Biochemist: The target is a small secreted protein from Streptomyces, possibly just one domain of it, and the design is a 65-residue minibinder.

Target sequence: MNKKLAAALTGGAALVLTLTGCGDDGADTAAWAKKVCDKVKPQVDKIQQANKSINEASQQKKSPEEVQKIDSAAFQDISEAYKALADAVDDAGIPPVENGEKLETNAVDELKGLSKSYAGLKKTVDELDTGDQSEFAEGLKGLAQELGRLGESGDKSLQKLQSGELGQAMSEQEGCRKASPGSTPTT

Starting binder: MRRRGRESLEELLRRMSNFEIIMFFIMFMIMRYGSKELREEAKEVFEEMAEISGSPFLYRLAKAL

Folding the sequences together gives this model.
């Protein structure tokens, strides 16, 4: 163990304190990833549960009114989850990697944008005419077009975070690993 | 020779993004409530989304419409 190196790392941490509050530079990429990924998992689970509710309702013979209510609640939950993800990244602070401030800012902005987009989808579904099945179905096609433009954005935002220097640290965190497919070669 | 993506449905569901799952739901509701003409229009939407996402599952949804 080299005690001189420990003192140097302590000095670096002091600089981070003056700029970003009580942050450590040395071992702090893993700490940043843990802080984010611990908060990420509940929100990803919330999104998945909302999707499950939508899917189960579609397989049952529910009325257009029941479907509208379920979708509205699910889009609300997804919107809230993306906002909470944005807050989790924002609260974690600037990750101690090259371009960390830009990576954080971009991720927060994109996640907030997704939150707003799902709130918009909620408004769209709330406005569908449930008294006319033909008009309800026509509105669903419009909803599919809006969602199709957005769903790709959400995946890309998280992929950008996970594809850089932070991605390795995040992939080691339980909260972020369980959001991916199993433990096959694609980690 | 390239395979056509022979994943089981369970493996596919584990890989589905949020938008793919909701697109499945919307497809099912359009089938239930939509006219044949609307289903044909929606088929084009789902094919486009399948190309964007690279999801064989969304292509299956489009074929069901």
């Amino acid at each position: 163990m080299n005690k001189k190196l420990a003192a140097a790392l302590t000095g670096g941490a002091a600089l981070v304190l003056t700029l970003t509050g009580c942050g450590d530079d040395g071992a702090d990429t893993a700490a940043w990833a843990k802080k984010v990924c611990d908060k990420v998992k509940p929100q990803v689970d919330k999104i998945q549960q909302a999707n499950k509710s939508i899917n189960e309702a579609s397989q049952q013979k529910k009325s257009p009114e029941e479907v509208q209510k379920i979708d509205s609640a699910a889009f609300q939950d997804i919107s809230e989850a993306y906002k909470a993800l944005a807050d989790a990244v924002d609260d974690a602070g600037i990750p101690p990697v090259e371009n960390g401030e830009k990576l954080e800012t971009n991720a927060v902005d994109e996640l907030k944008g997704l939150s707003k987009s799902y709130a918009g989808l909620k408004k769209t579904v709330d406005e569908l005419d449930t008294g006319d099945q033909s008009e309800f179905a026509e509105g669903l096609k419009g909803l599919a077009q809006e969602l199709g433009r957005l769903g790709e954005s959400g995946d890309k935002s998280l992929q950008k975070l996970q594809s850089g220097e932070l991605g390795q640290a995040m992939s080691e965190q339980e909260g972020c690993r369980k959001a991916s497919p199993g433990s096959t070669p694609t980690t | 020779m390239r395979r056509r993506g022979r994943e089981s449905l369970e493996e596919l569901l584990r890989r589905m993004s949020n938008f793919e799952i909701i697109m499945f739901f919307i497809m099912f509701m359009i089938m239930r409530y939509g006219s044949k003409e609307l289903r044909e229009e929606a088929k084009e939407v789902f094919e486009e989304m399948a190309e964007i996402s690279g999801s064989p599952f969304l292509y299956r949804l489009a074929k069901a419409l």

What is the site like?

Structural biologist: It is mostly helical, with hydrophobic target residues such as Leu140 and Leu147 alongside polar ones such as Asn51 and Glu152. The binder meets it mainly through its second and third helices. All structures here are computed, and every verdict on binding comes from a predicted rating of the interface, not a measurement.

Biochemist: Each round edits the binder's parent sequence, the best so far. We begin with isoleucine 22 to leucine and methionine 23 to threonine.

Structural biologist: Ile22 rests against the target's Asn51, Phe75 and Leu147, and Met23 against Ala144 and Leu147. The pair comes out behind in the prediction, with no reliable bound structure. Reshaping both neighbors may spoil the fit around Leu147, but neither can be singled out.

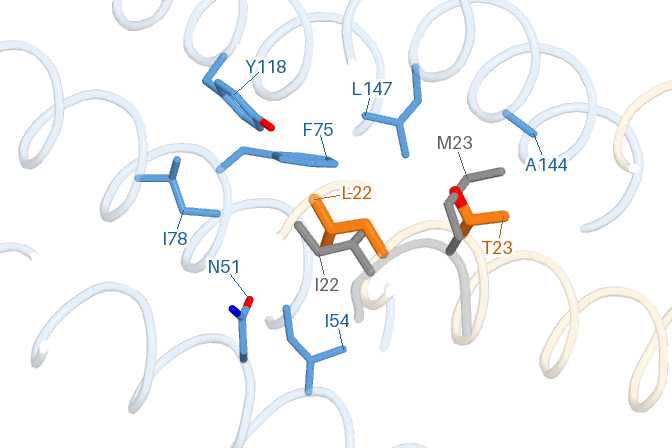
Isoleucine 22 to leucine and methionine 23 to threonine near Asn51, Phe75 and Leu147, with old side chains gray, new ones orange and target residues blue. Only one of the repeated predictions is pictured each time, with dashes for its possible hydrogen bonds; the discussion ignores those that don't recur across predictions.

Biochemist: What about arginine 15 to glutamine?

Structural biologist: Arg15, in the first helix, has no lasting contact with the target. Predicted binding is essentially unchanged, so the parent sequence stays. Gln15 finds no partner either, suggesting that this charge matters little.

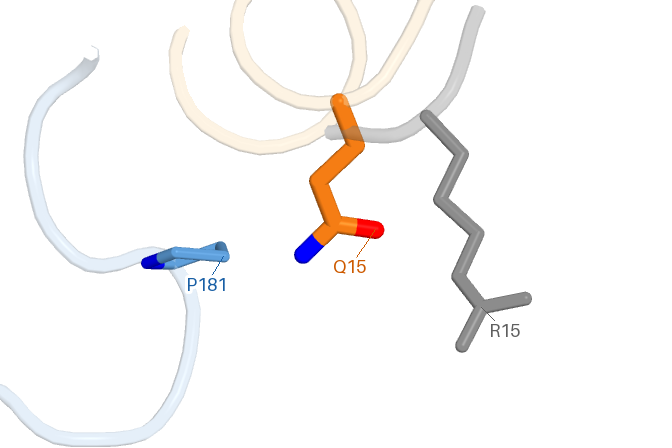
Arginine 15 to glutamine, with the target's Pro181.

Biochemist: And isoleucine 21 to phenylalanine?

Structural biologist: Ile21, in the second helix, lies against the target's Asn51. The variant is a poorer predicted binder and cannot be placed with confidence. A rigid aromatic ring may be too bulky there.

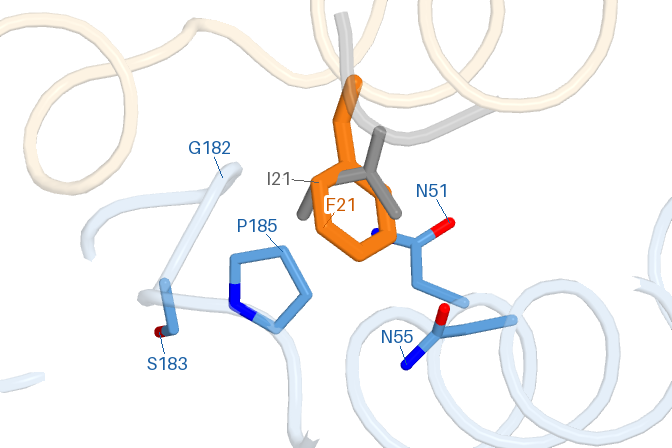
Isoleucine 21 to phenylalanine near the target's Asn51 and Asn55.

Biochemist: Next are arginine 15 to isoleucine and isoleucine 52 to tyrosine.

Structural biologist: Arg15 has no regular partner, while Ile52, in the third helix, touches the target's Glu152. Predicted affinity is lower, and the binding mode is uncertain. Since position 15 tolerates glutamine, I suspect the bulky tyrosine, though neither edit is tested alone.

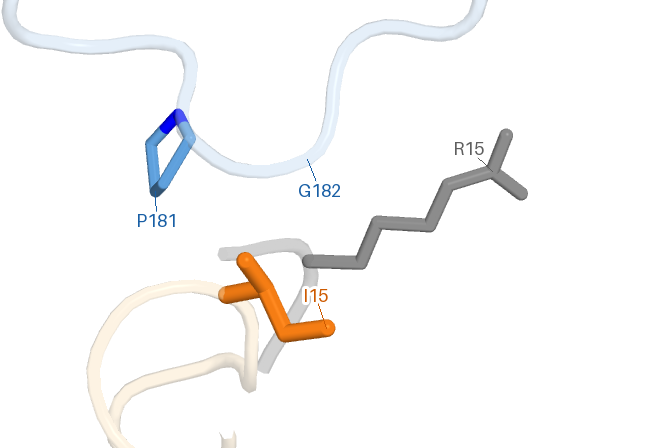
Arginine 15 to isoleucine, with the target's Pro181 and Gly182.

Biochemist: How does alanine 42 to leucine fare?

Structural biologist: Ala42, in the third helix, only grazes the target's Lys141. The prediction is about level, and the edit is not kept. Leu42 brushes Lys141 and Ala144, apparently too lightly to matter.

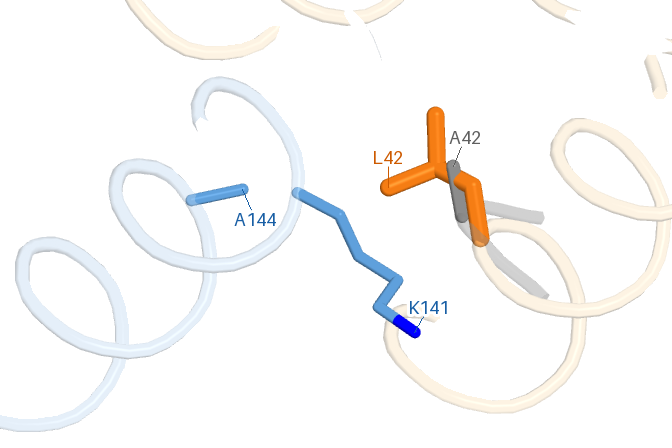
Alanine 42 to leucine beside the target's Lys141 and Ala144.

Biochemist: Now phenylalanine 25 to leucine, with leucine 38 to glutamate.

Structural biologist: Phe25, in the second helix, covers the target's Ile54, Ser58, Val67 and Asp71. Leu38, in the third, meets Ala137, Glu138 and Lys141. Predicted binding is reduced, and no dependable complex emerges. The new glutamate might be repelled by the target's Glu138, but the two edits cannot be separated.

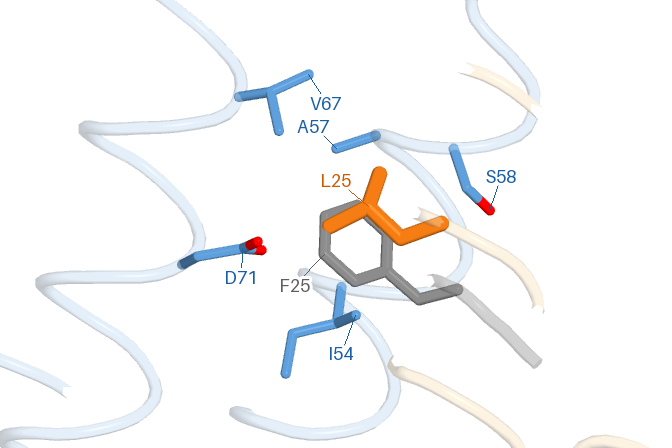
Phenylalanine 25 to leucine among the target's Ile54, Ser58, Val67 and Asp71.

Biochemist: What happens with isoleucine 22 to arginine?

Structural biologist: Ile22 sits against the target's Asn51, Phe75 and Leu147. This variant comes out far ahead in the prediction and becomes the parent sequence. Arg22 hydrogen-bonds to Asn51 and Tyr118 while lying against Tyr118 and Leu147. Its long stem probably preserves hydrophobic contact while its tip reaches polar groups that neither isoleucine nor leucine can bond with. The binder's Ser17 also gains a hydrogen bond to the target's Glu152.

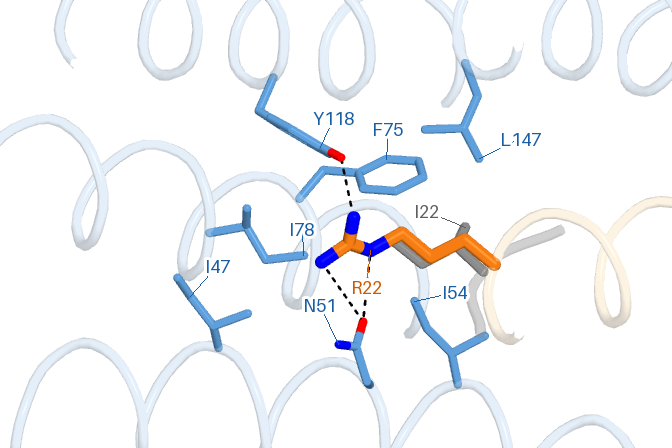
Isoleucine 22 to arginine among the target's Asn51, Phe75, Tyr118 and Leu147.

Biochemist: And leucine 38 to glutamine on that background?

Structural biologist: Leu38 leans on the target's Ala137, Glu138 and Lys141. Predicted affinity is higher, so this edit is carried forward too. Gln38 hydrogen-bonds to both the side chain and backbone of the target's Ser134. A neutral amide seems to suit this polar edge, without the charge that glutamate would bring near Glu138.

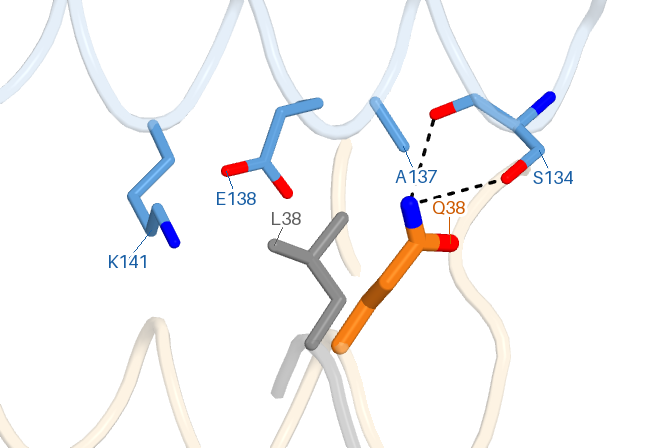
Leucine 38 to glutamine near the target's Ser134, Ala137, Glu138 and Lys141.

Biochemist: What does phenylalanine 19 to tyrosine do?

Structural biologist: Phe19, early in the second helix, lies over the target's Leu147, Gly148, Gly151 and Glu152. Predicted affinity hardly moves, and the parent sequence stands. Tyr19 keeps those contacts except Gly148, and its hydroxyl makes no hydrogen bond to the target. Either ring can apparently occupy the surface that the glycines leave open.

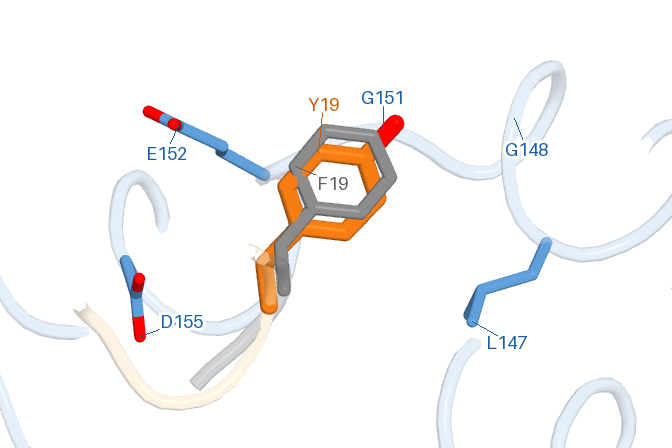
Phenylalanine 19 to tyrosine over the target's Leu147, Gly148, Gly151 and Glu152.

Biochemist: Then tyrosine 33 to histidine?

Structural biologist: Tyr33, late in the second helix, hydrogen-bonds to the backbone of the target's Lys62 and nestles against Pro64, Gln133 and Phe136. The edit is expected to reduce affinity greatly, and it yields no trustworthy placement. Histidine's smaller, more polar ring probably fills that space poorly.

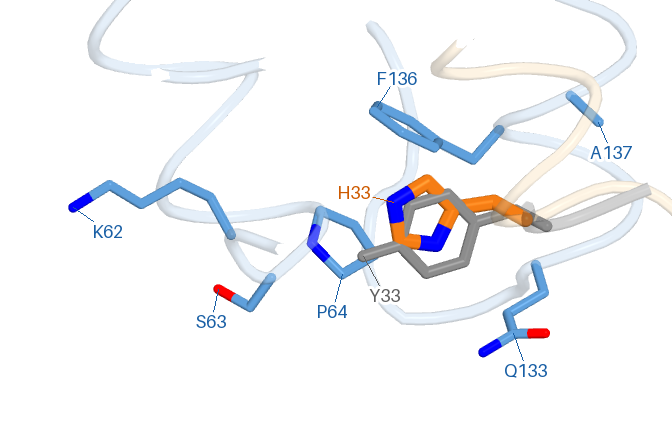
Tyrosine 33 to histidine near the target's Lys62, Pro64, Gln133 and Phe136.

Biochemist: Take methionine 23 to tryptophan with glutamate 41 to leucine.

Structural biologist: Met23 contacts the target's Ala144, Leu147 and Gly148. Glu41, in the third helix, forms a salt bridge with Lys141, though it also lies near the like-charged Glu138. The result is a much poorer predicted binder with no convincing bound structure. Tryptophan may crowd the target helix, and leucine cannot keep the salt bridge; either or both could be responsible.

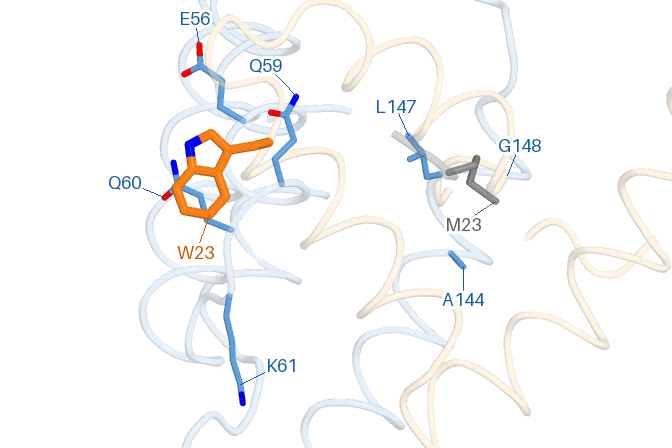
Methionine 23 to tryptophan, laid onto the earlier design's pose, with the target's Ala144, Leu147 and Gly148.

Biochemist: How about phenylalanine 28 to arginine plus tyrosine 33 to phenylalanine?

Structural biologist: Phe28, in the second helix, touches the target's Ser58, while Tyr33 has its bond to Lys62 and its ring against Pro64, Gln133 and Phe136. Predicted binding is about the same, so neither edit is kept. Arg28 hydrogen-bonds to Asn55 and meets Gln59. Phe33 loses the Lys62 bond but retains the ring contacts and adds Val67. Gains and losses may cancel, or each may be small.

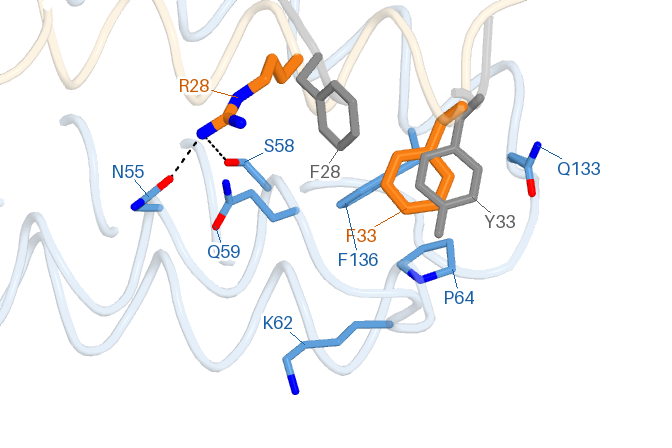
Tyrosine 33 to phenylalanine and phenylalanine 28 to arginine, with the target's Asn55, Ser58, Pro64 and Phe136.

Biochemist: And tyrosine 33 to phenylalanine alone?

Structural biologist: That removes just the hydroxyl from the residue bonded to the target's Lys62. The prediction is again level, leaving the parent sequence in place. Phe33 holds Pro64, Gln133 and Phe136, and its backbone hydrogen-bonds to Gln133, while the binder's Arg32 picks up the Lys62 backbone. Given the histidine result, the six-membered ring seems to matter more than the hydroxyl.

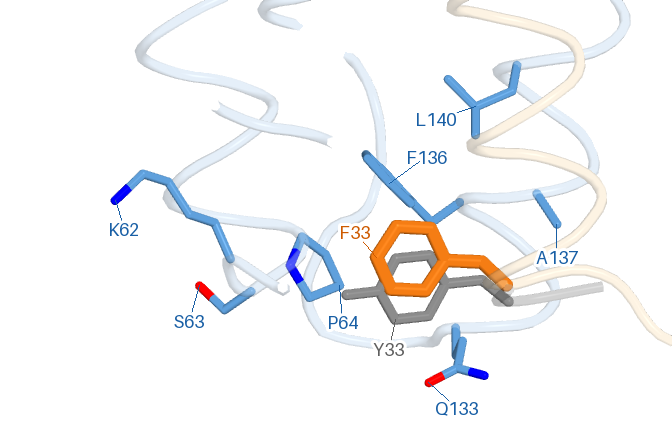
Tyrosine 33 to phenylalanine near the target's Lys62, Pro64, Gln133 and Phe136.

Biochemist: What about valine 45 to histidine?

Structural biologist: Val45, in the third helix, fits against the target's Lys141 and Gln145. The variant falls far behind in the prediction, with no credible docking arrangement. Valine probably sits snugly on the stems of those side chains, where a larger polar ring may not fit.

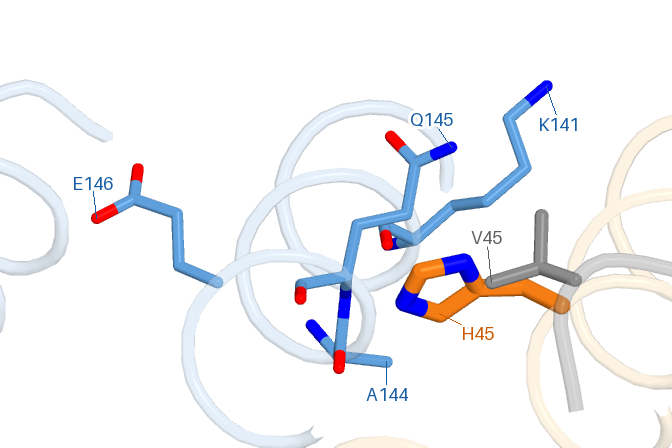
Valine 45 to histidine, laid onto the earlier design's pose, near the target's Lys141 and Gln145.

Biochemist: Next come glutamate 11 to leucine and phenylalanine 25 to serine.

Structural biologist: Glu11, in the first helix, makes no persistent target contact, whereas Phe25 spans Ile54, Ser58, Val67 and Asp71. Together the edits are expected to enhance affinity, and both enter the parent sequence. Leu11 still has no target partner. Ser25 keeps Ile54 and hydrogen-bonds to Asn55, which leucine's side chain could not do. That bond may help, but Leu11 could contribute through the binder's own fold, so the credit stays with the pair.

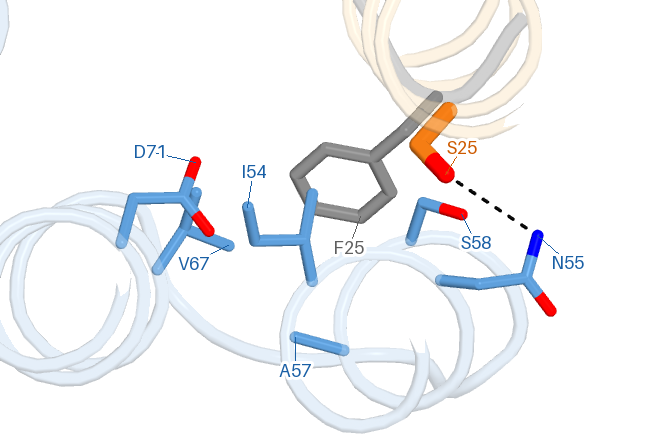
Phenylalanine 25 to serine, with the target's Ile54, Asn55, Ser58 and Val67.

Biochemist: And asparagine 18 to leucine with tyrosine 33 to phenylalanine?

Structural biologist: Asn18, at the start of the second helix, hydrogen-bonds to the target's Asn51 and Asp155, and Tyr33 still bonds to Lys62 and rests against Pro64, Gln133 and Phe136. Predicted affinity is lower. Leu18 touches Gln48 and Gly182 and bonds to Asn51 through its backbone, but loses Asp155. Phe33 keeps its ring contacts. Because that edit alone is neutral in an earlier parent sequence, losing the asparagine's amide is the likelier cause.

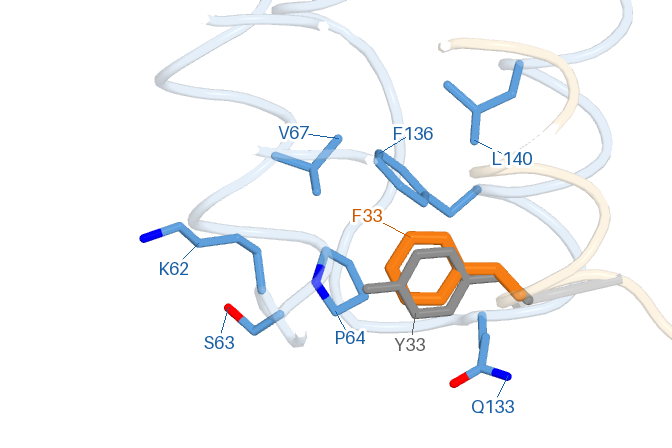
Tyrosine 33 to phenylalanine, with the target's Lys62, Pro64, Val67 and Phe136.

Biochemist: Which design is best overall?

Structural biologist: The one carrying Leu11, Arg22, Ser25 and Gln38. It is a far better predicted binder than the starting design, and its interface is modelled with confidence.

Final binder: MRRRGRESLELLLRRMSNFEIRMFSIMFMIMRYGSKEQREEAKEVFEEMAEISGSPFLYRLAKAL

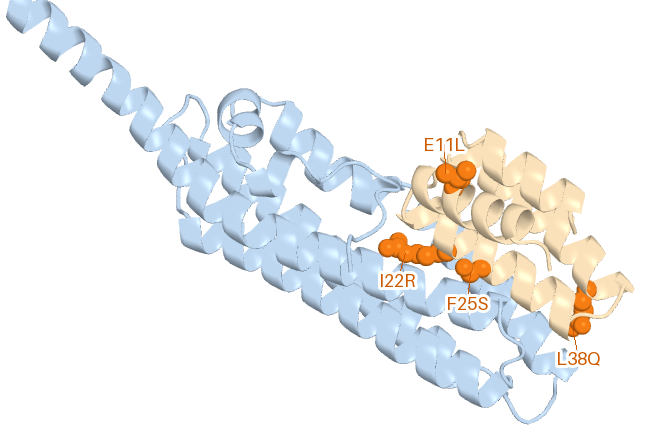
The whole final complex, with the target pale blue, the binder pale orange and side chains that differ from the start as orange spheres.

Biochemist: So what does this target want from a binder?

Structural biologist: The predictions favor a hydrophobic core with well-placed hydrogen bonds. The binder's Phe19, Met23, Ile26, Met29 and Ile30 cover the target helix from Leu140 to Gly151, although the last three are never varied. Position 33 favors tyrosine or phenylalanine against Pro64 and Phe136, and position 45 a compact side chain like valine.

The largest predicted gain comes from arginine at 22, reaching the target's Asn51 and Tyr118. Neutral glutamine at 38, bonded to Ser134, also helps. Less certainly, the predictions favor asparagine at 18, serine at 25 together with leucine at 11, and keeping the salt bridge from the binder's Glu41 to the target's Lys141.

They argue against histidine at 33 or 45 and phenylalanine at 21. On the weaker evidence of paired edits, they also discourage bulky rings at 23 or 52 and a negative charge at 38.